# Side-chain swaps in a minibinder against a Dietzia DUF3846 domain-containing protein

Target, a DUF3846 domain-containing protein from Dietzia: MSNQATALVIAVDGTTWPVETQPHIHDLEDIYPLIGARRAEVLPVNPSLNRRPGPRLAAVLNGMALDFWYGRMSAYERPRNMAATVLAQALGADNAVLHGPVVLQAGNPETGDSLPLSAEALTLLQNEVGVITSIPEIVDGITESITAFHARGEDQS

Starting minibinder: SLEEFAKAEIKYLNTMPKDSFHRKIDLEKLKALVAEHGGDPKLFDGLEEYDDEDEDPETEAKRFKEQRKAHHKFEKAYAAFLASQ

In silico complex, binder last:
């Protein structure tokens, strides 16, 4: 494995792991299996413009956006991703409602290019999700979202 | 100004597929905000619908690049609007 990590996966249960992709290649083909969908959406967030949740992440991103990649809603709804939703809202995307696995990458807001996350950004983001997933109301919300999804789609054996 | 930020957000919304979940949420909130501030509803004449049903991967990648750029312009305009309040 390369020691270069370019994205962070946030699973619907709030667990996170970095993923190593090919360096300097921003290929949607790498995104599709991570979000579990053939049709992708992106929610860009600019912490430097919002200054939330604080200056350290904004400084590490150094003017880059933080992109939340997720799959398009299908005929069956995906479970709510409470950890990613709360993170996006904390960073200033007040209307964020994210479903399914979410993948974070950096993005250049001037050129539109996708960019890898730095190791420092990955550490800060994993720590933030860890704080979020330690909040009892969020833990309850994760459980409820997963339970509701399984109740709706529970006809598989 | 309200007009500048609303036009920038509409341009951002036009980069999103018509069935995008966040497009619907953001559009409804923008309409409410414009109405609340007495803005001109003709601002929404600039809305476009994009059907990505047959979108190939190259077109999709270009649209995401345009989306990220449009979003940045919208957020700058929104920050300026808030500063003017």
């Amino acid at each position: 494995m390369s020691n270069q990590a370019t994205a962070l996966v946030i699973a619907v249960d709030g667990t996170t792991w970095p993923v190593e992709t090919q360096p300097h290649i921003h290929d949607l083909e790498d995104i599709y299996p991570l979000i579990g969908a053939r049709r992708a959406e992106v929610l860009p967030v600019n912490p430097s413009l919002n200054r939330r949740p604080g200056p350290r992440l904004a400084a590490v991103l150094n003017g880059m956006a933080l992109d939340f990649w997720y799959g398009r809603m299908s005929a069956y709804e995906r479970p709510r991703n409470m950890a990613a939703t709360v993170l996006a809202q904390a960073l200033g995307a007040d209307n964020a409602v994210l479903h399914g696995p979410v993948v974070l990458q950096a993005g250049n807001p001037e050129t539109g290019d996708s960019l890898p996350l730095s190791a420092e950004a990955l550490t800060l983001l994993q720590n933030e999700v860890g704080v979020i997933t330690s909040i009892p109301e969020i833990v309850d919300g994760i459980t409820e979202s997963i339970t509701a999804f399984h109740a709706r789609g529970e006809d598989q054996s | 100004s309200l007009e500048e930020f609303a036009k920038a957000e509409i341009k951002y919304l036009n980069t999103m597929p018509k069935d995008s979940f966040h497009r619907k949420i953001d559009l409804e909130k923008l309409k409410a905000l414009v109405a609340e501030h007495g803005g001109d509803p003709k601002l929404f004449d600039g809305l476009e619908e994009y059907d990505d049903e047959d979108e190939d991967p190259e077109t999709e990648a270009k649209r995401f690049k345009e989306q990220r750029k449009a979003h940045h312009k919208f957020e700058k305009a929104y920050a300026a609007f808030l500063a003017s309040q």

All structures and effects on binding described here were computational predictions rather than measurements.

## 1. Q67M

With Q67M, modelled binding held steady, and the starting design remained the parent sequence. In the binder's fourth helix, Q67 had hydrogen-bonded to the backbone of target V42. Methionine instead lay against target V42 and P44, while binder H71 lost its hydrogen bond to the P44 backbone. Nonpolar contact apparently offset the missing bonds.

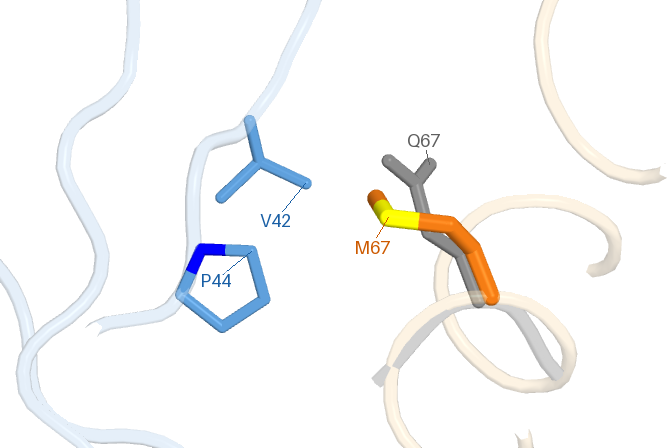
Q67M beside target V42 and P44, with the old side chain in gray, the new one in orange and target residues in blue. The close-ups each come from a single predicted structure, whose polar contacts are dashed; some don't hold up in repeat predictions, and the text doesn't count them.

## 2. H22W and R68W

The H22W/R68W variant was predicted to bind far more weakly than the parent sequence and was discarded. H22, in the binder's second helix, had hydrogen-bonded to target Y70 and the V97 backbone. R68, in the fourth, had formed a salt bridge with target D67 and a hydrogen bond to the G112 backbone. The variant could not be placed reliably on the target. Tryptophan may have been too bulky at either site, but the effects could not be separated.

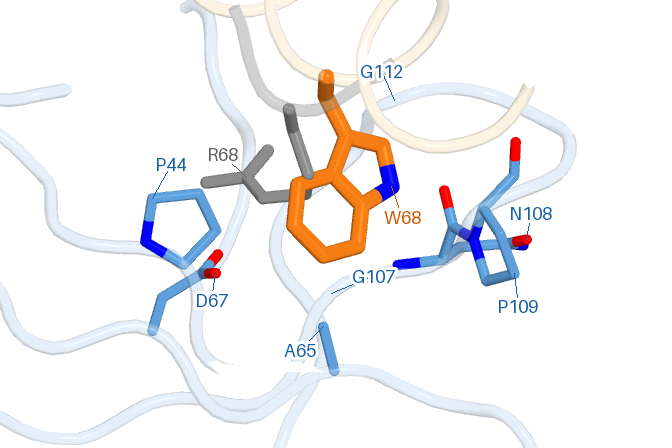
R68W with target P44, D67, P109 and G112.

## 3. D26F

The computed interaction benefited from D26F, and this design became the parent sequence. Aspartate, in the binder's second helix, had hydrogen-bonded to target N95. Phenylalanine rested against N95 and also reached target L43. Covering that leucine with an aromatic ring probably outweighed the lost bond, along with the loss of contacts from binder I25 to target N95 and from binder Q67 to the target V42 backbone.

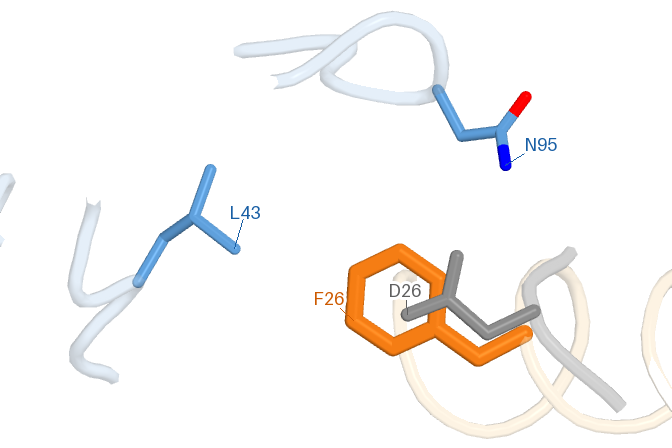
D26F with target L43 and N95.

## 4. D52N and F64V

Applying D52N and F64V together lowered predicted binding, so neither was kept. In a binder loop, asparagine replaced the salt bridges from D52 to target R39 and R72 with hydrogen bonds. In the fourth helix, F64 had contacted target L28, A40, E41, V42 and W69, whereas valine reached only V42 and W69. An underfilled hydrophobic site was a plausible cause, although neither swap was tested alone.

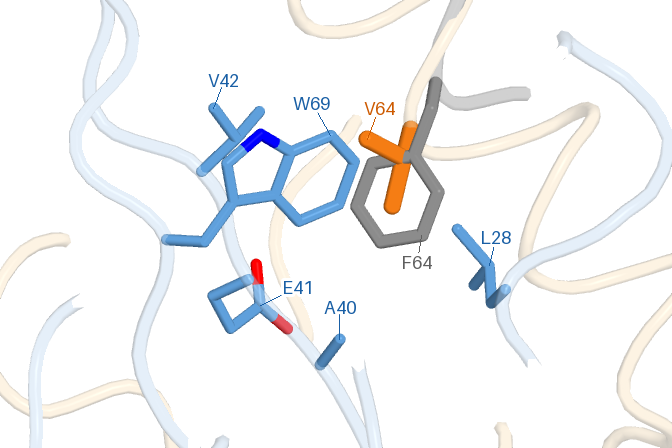
F64V with target L28, A40, E41, V42 and W69.

## 5. K29Y

Modelled binding was weaker after K29Y, and the lysine was retained. Both side chains lay against target N95 from the binder's second helix, and the variant even gained a salt bridge between binder D19 and target R39. The contacts did not explain the decline.

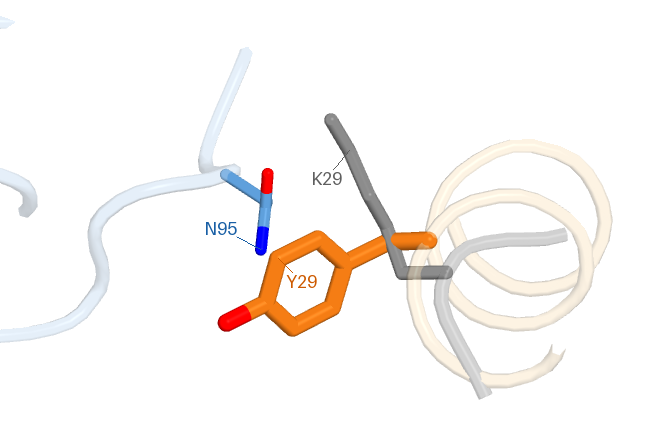
K29Y next to target N95.

## 6. D19S

Bearing D19S, the binder was expected to bind with about the same strength, and the parent sequence stood. This loop aspartate had formed a salt bridge with target R72, whereas serine only grazed R72 and Y76. Binder F21 gained contact with target A75, and binder H72 lost its hydrogen bond to target E110. The salt bridge appeared dispensable, perhaps because binder D52 also paired with that arginine.

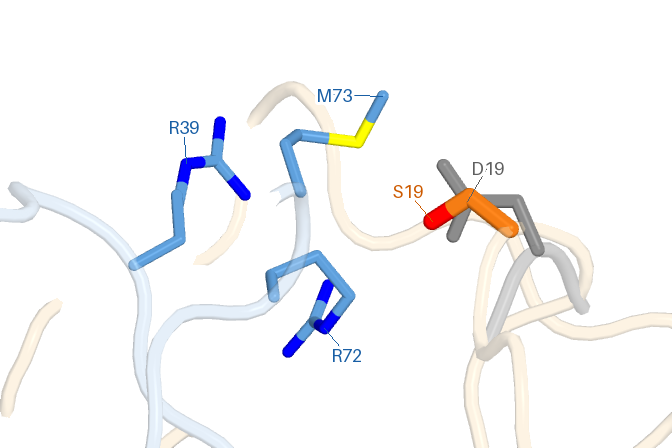
D19S with target R39, R72 and M73.

## 7. K65T

K65T left predicted binding essentially level and was not adopted. From the binder's fourth helix, threonine preserved the contact with target G112 but gave up the lysine's salt bridge to target D113. Binder A61 newly touched target H26. Solvent-exposed ion pairs often contribute little, which may have been the case here.

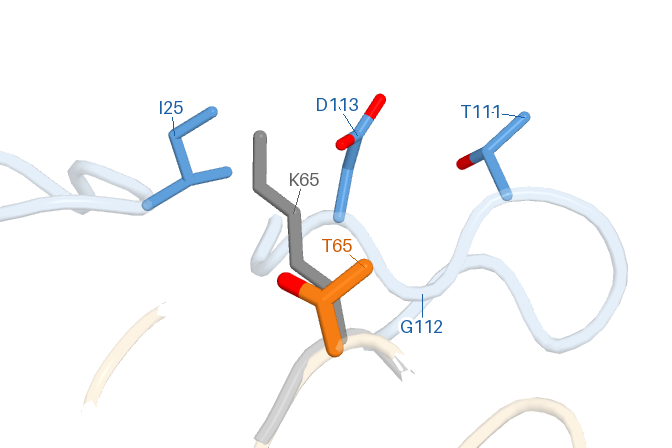
K65T with target T111, G112 and D113.

## 8. R68P

The R68P variant was expected to bind more weakly than the parent sequence and was set aside. Proline still touched target G112, but lost the arginine's salt bridge to target D67 and its hydrogen bond to the G112 backbone. The bond from binder H72 to target E110 also disappeared. These losses probably mattered, and proline, which lacks a backbone NH, may also have distorted the fourth helix.

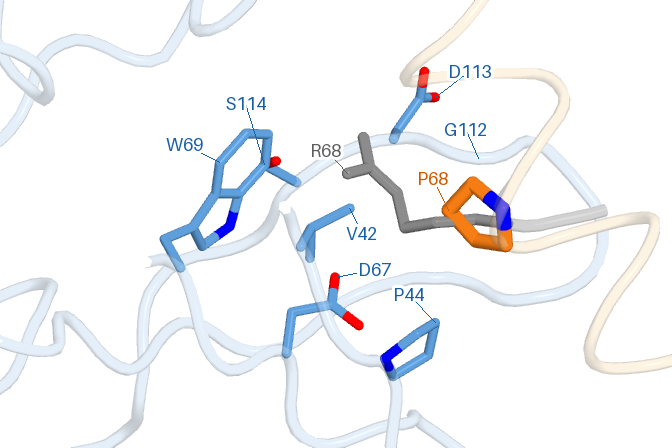
R68P with target V42, P44, D67, W69 and G112.

## 9. Y12F and E60W

The modelled interaction suffered with Y12F and E60W, and both were dropped. In the binder's first helix, phenylalanine settled against target P44, which tyrosine had only brushed. In the fourth, tryptophan kept the contact with target L28 and reached V42 and W69, but lost the hydrogen bond from E60 to target Y32. Binder D19 also came near the like-charged target E41. The added nonpolar contact evidently did not compensate, though neither swap could be singled out.

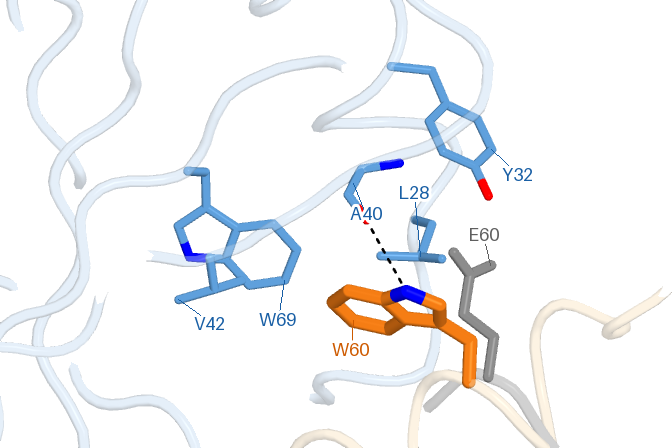
E60W with target L28, Y32, V42 and W69.

## 10. F64H

F64H raised predicted binding and was carried into the new parent sequence. Histidine maintained the ring's contacts with target L28, A40, V42 and W69, gave up that with E41, and added a hydrogen bond to the A40 backbone. Binder P17, D19 and F21 gained contacts with target E41, Y76 and A75, respectively, and binder R63 no longer sat near the like-charged target R72. Together with design 4, this suggested that the site suited a ring large enough to fill it, preferably one able to bond to the strand backbone.

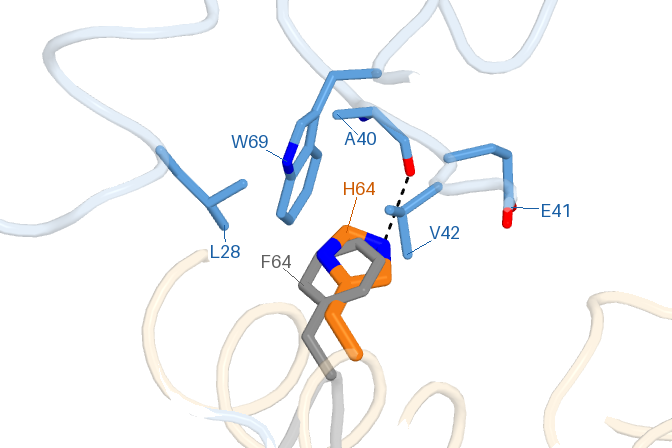
F64H with target L28, A40, E41, V42 and W69.

## 11. E60K

Computed binding was much weaker after E60K, which was rejected. In the parent sequence, E60 lay against target L28 and R39 and hydrogen-bonded to Y32 and the A40 backbone. Lysine kept only the L28 contact, and the contacts from binder D19 to target Y76 and binder F21 to target A75 were lost. Lysine cannot accept hydrogen bonds, and its positive charge was probably unfavorable near target R38 and R39.

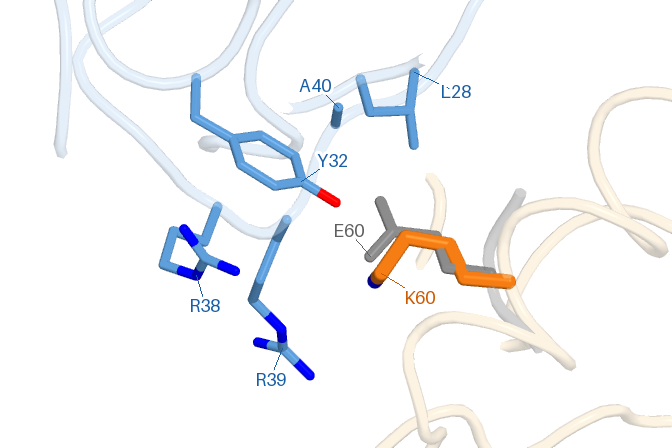
E60K with target L28, Y32, R38, R39 and A40.

## 12. E60A

Bearing E60A, the binder was predicted to bind less strongly, so glutamate stayed. Alanine scarcely reached target L28 and formed neither of the glutamate's hydrogen bonds, while binder F21 lost contact with target A75 and H99. The decline was smaller than with lysine, suggesting that removing the carboxylate was costly and reversing the charge more so. The tryptophan in design 9 had likewise lacked the bond to target Y32.

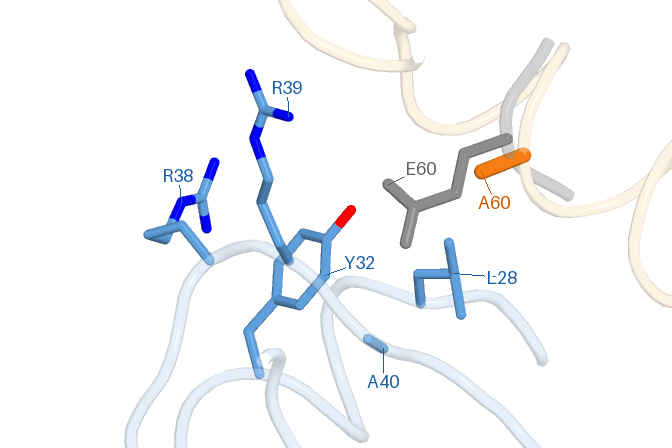
E60A with target L28, Y32, R38, R39 and A40.

## 13. F21L and P57E

With F21L and P57E, binding rose in the model, and both swaps entered the parent sequence. In the binder's second helix, leucine retained contact with target A75 and V97 but not H99, and binder I25 gained contact with V97. In the fourth helix, glutamate rested against target L28 and Y32, which proline had hardly touched, despite lying near the like-charged target E29. Closer packing in either region could have contributed, but the credit could not be divided.

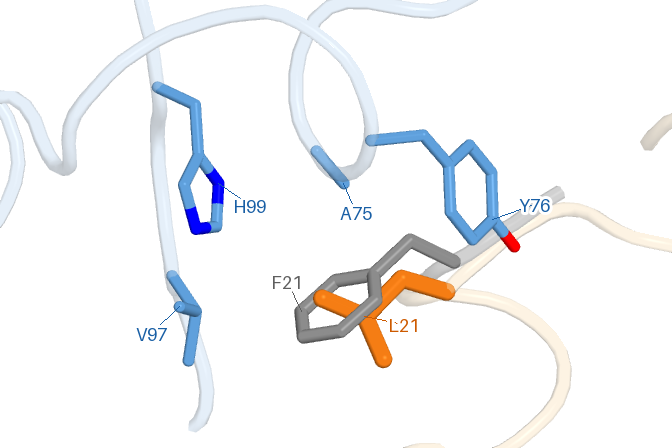
F21L with target A75, Y76, V97 and H99.

## 14. D54E

The D54E variant was predicted to bind on par with the parent sequence and was not retained. Neither side chain at this binder loop position made a persistent contact with the target, so lengthening it while preserving the charge presumably changed little.

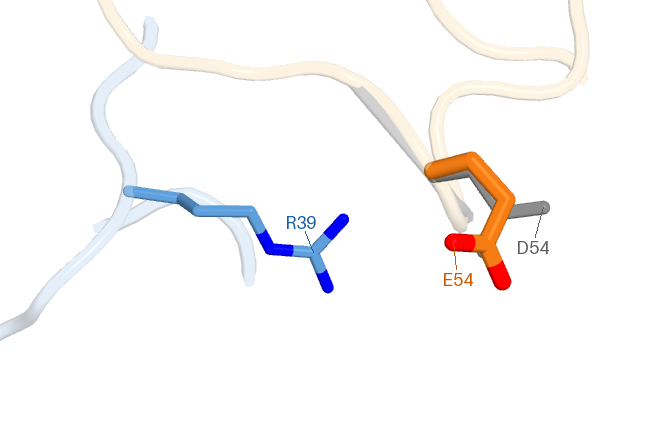
D54E with target R39.

## 15. D52F

The computed interaction was largely unaffected by D52F, and the parent sequence was unchanged. Phenylalanine lost the aspartate's salt bridges to target R39 and R72, leaving a backbone hydrogen bond to R72. However, binder E53 formed a salt bridge with R39, and the backbone of binder D51 bonded to R72. The acidic loop apparently compensated, which also hinted that F64V had been the more damaging swap in design 4.

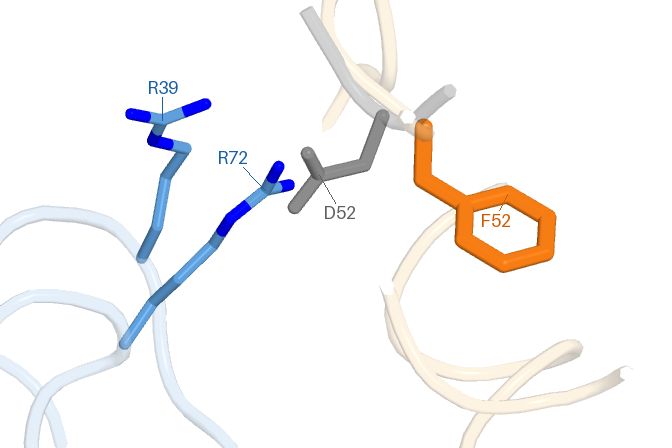
D52F with target R39 and R72.

## 16. H22E

Applying H22E reduced predicted binding sharply, and histidine was kept. H22 had nestled against target Y70, A96 and L98 while hydrogen-bonding to Y70 and the V97 backbone. Glutamate still touched Y70, and gained a salt bridge to target R78 and a hydrogen bond to target H99, but lost the other contacts. Considered with design 2, this suggested a preference for a compact polar ring, whose packing and hydrogen bonds a new ion pair could not replace.

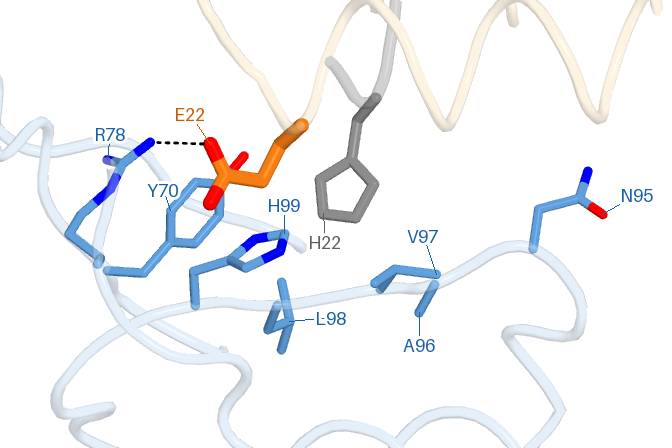
H22E with target Y70, R78, A96, V97, L98 and H99.

## 17. E75Q

Modelled binding was about the same after E75Q, which was not adopted. Glutamate, in the binder's fourth helix, had lain against target L49, whereas glutamine only skimmed target L49 and N50. Neither the charge nor that contact appeared to contribute much.

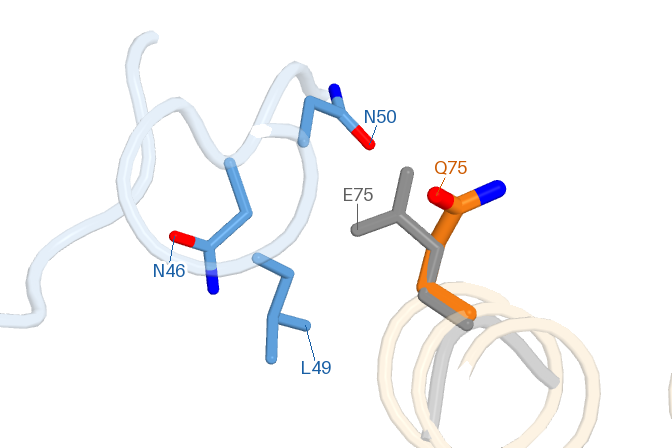
E75Q with target N46, L49 and N50.

## Final design and preferences of the target

The best design was design 13, which carried F21L, D26F, P57E and F64H. It had a confidently modelled interface and was predicted to bind far better than the starting minibinder.

Final minibinder: SLEEFAKAEIKYLNTMPKDSLHRKIFLEKLKALVAEHGGDPKLFDGLEEYDDEDEDEETEAKRHKEQRKAHHKFEKAYAAFLASQ

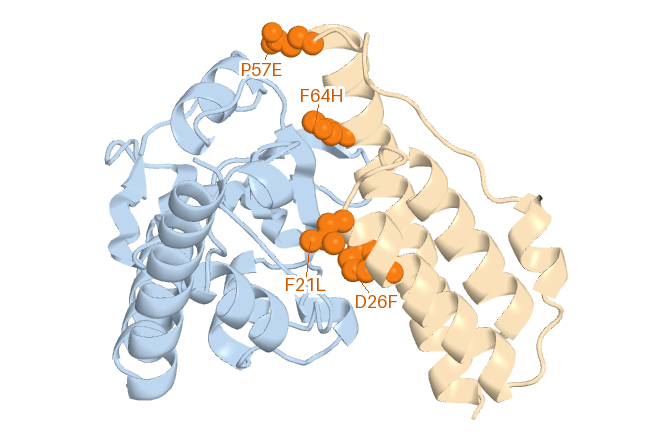
The final complex, with the target in pale blue, the binder in pale orange and side chains that differ from the start as orange spheres.

The predictions favored an interface carried by the binder's second and fourth helices. In the second, they favored histidine at position 22, bonding to target Y70 and the V97 backbone, and an aromatic ring at 26, covering target L43. In the fourth, they favored glutamate at 60, bonding to target Y32, histidine at 64, filling the site lined by target L28, V42 and W69 and bonding to the A40 backbone, and arginine at 68, pairing with target D67. Leucine at 21 and glutamate at 57 were supported only as a pair.

The predictions argued most strongly against glutamate at binder position 22, positive charge at 60, and tryptophans at 22 and 68 together. They also disfavored tyrosine at 29, alanine at 60, proline at 68 and, less certainly, tryptophan at 60 or valine at 64. Binder positions 19, 52, 54, 65, 67 and 75 tolerated the single swaps tried. Overall, the predictions favored side chains that combined close packing with well-placed hydrogen bonds, while several salt bridges appeared individually expendable.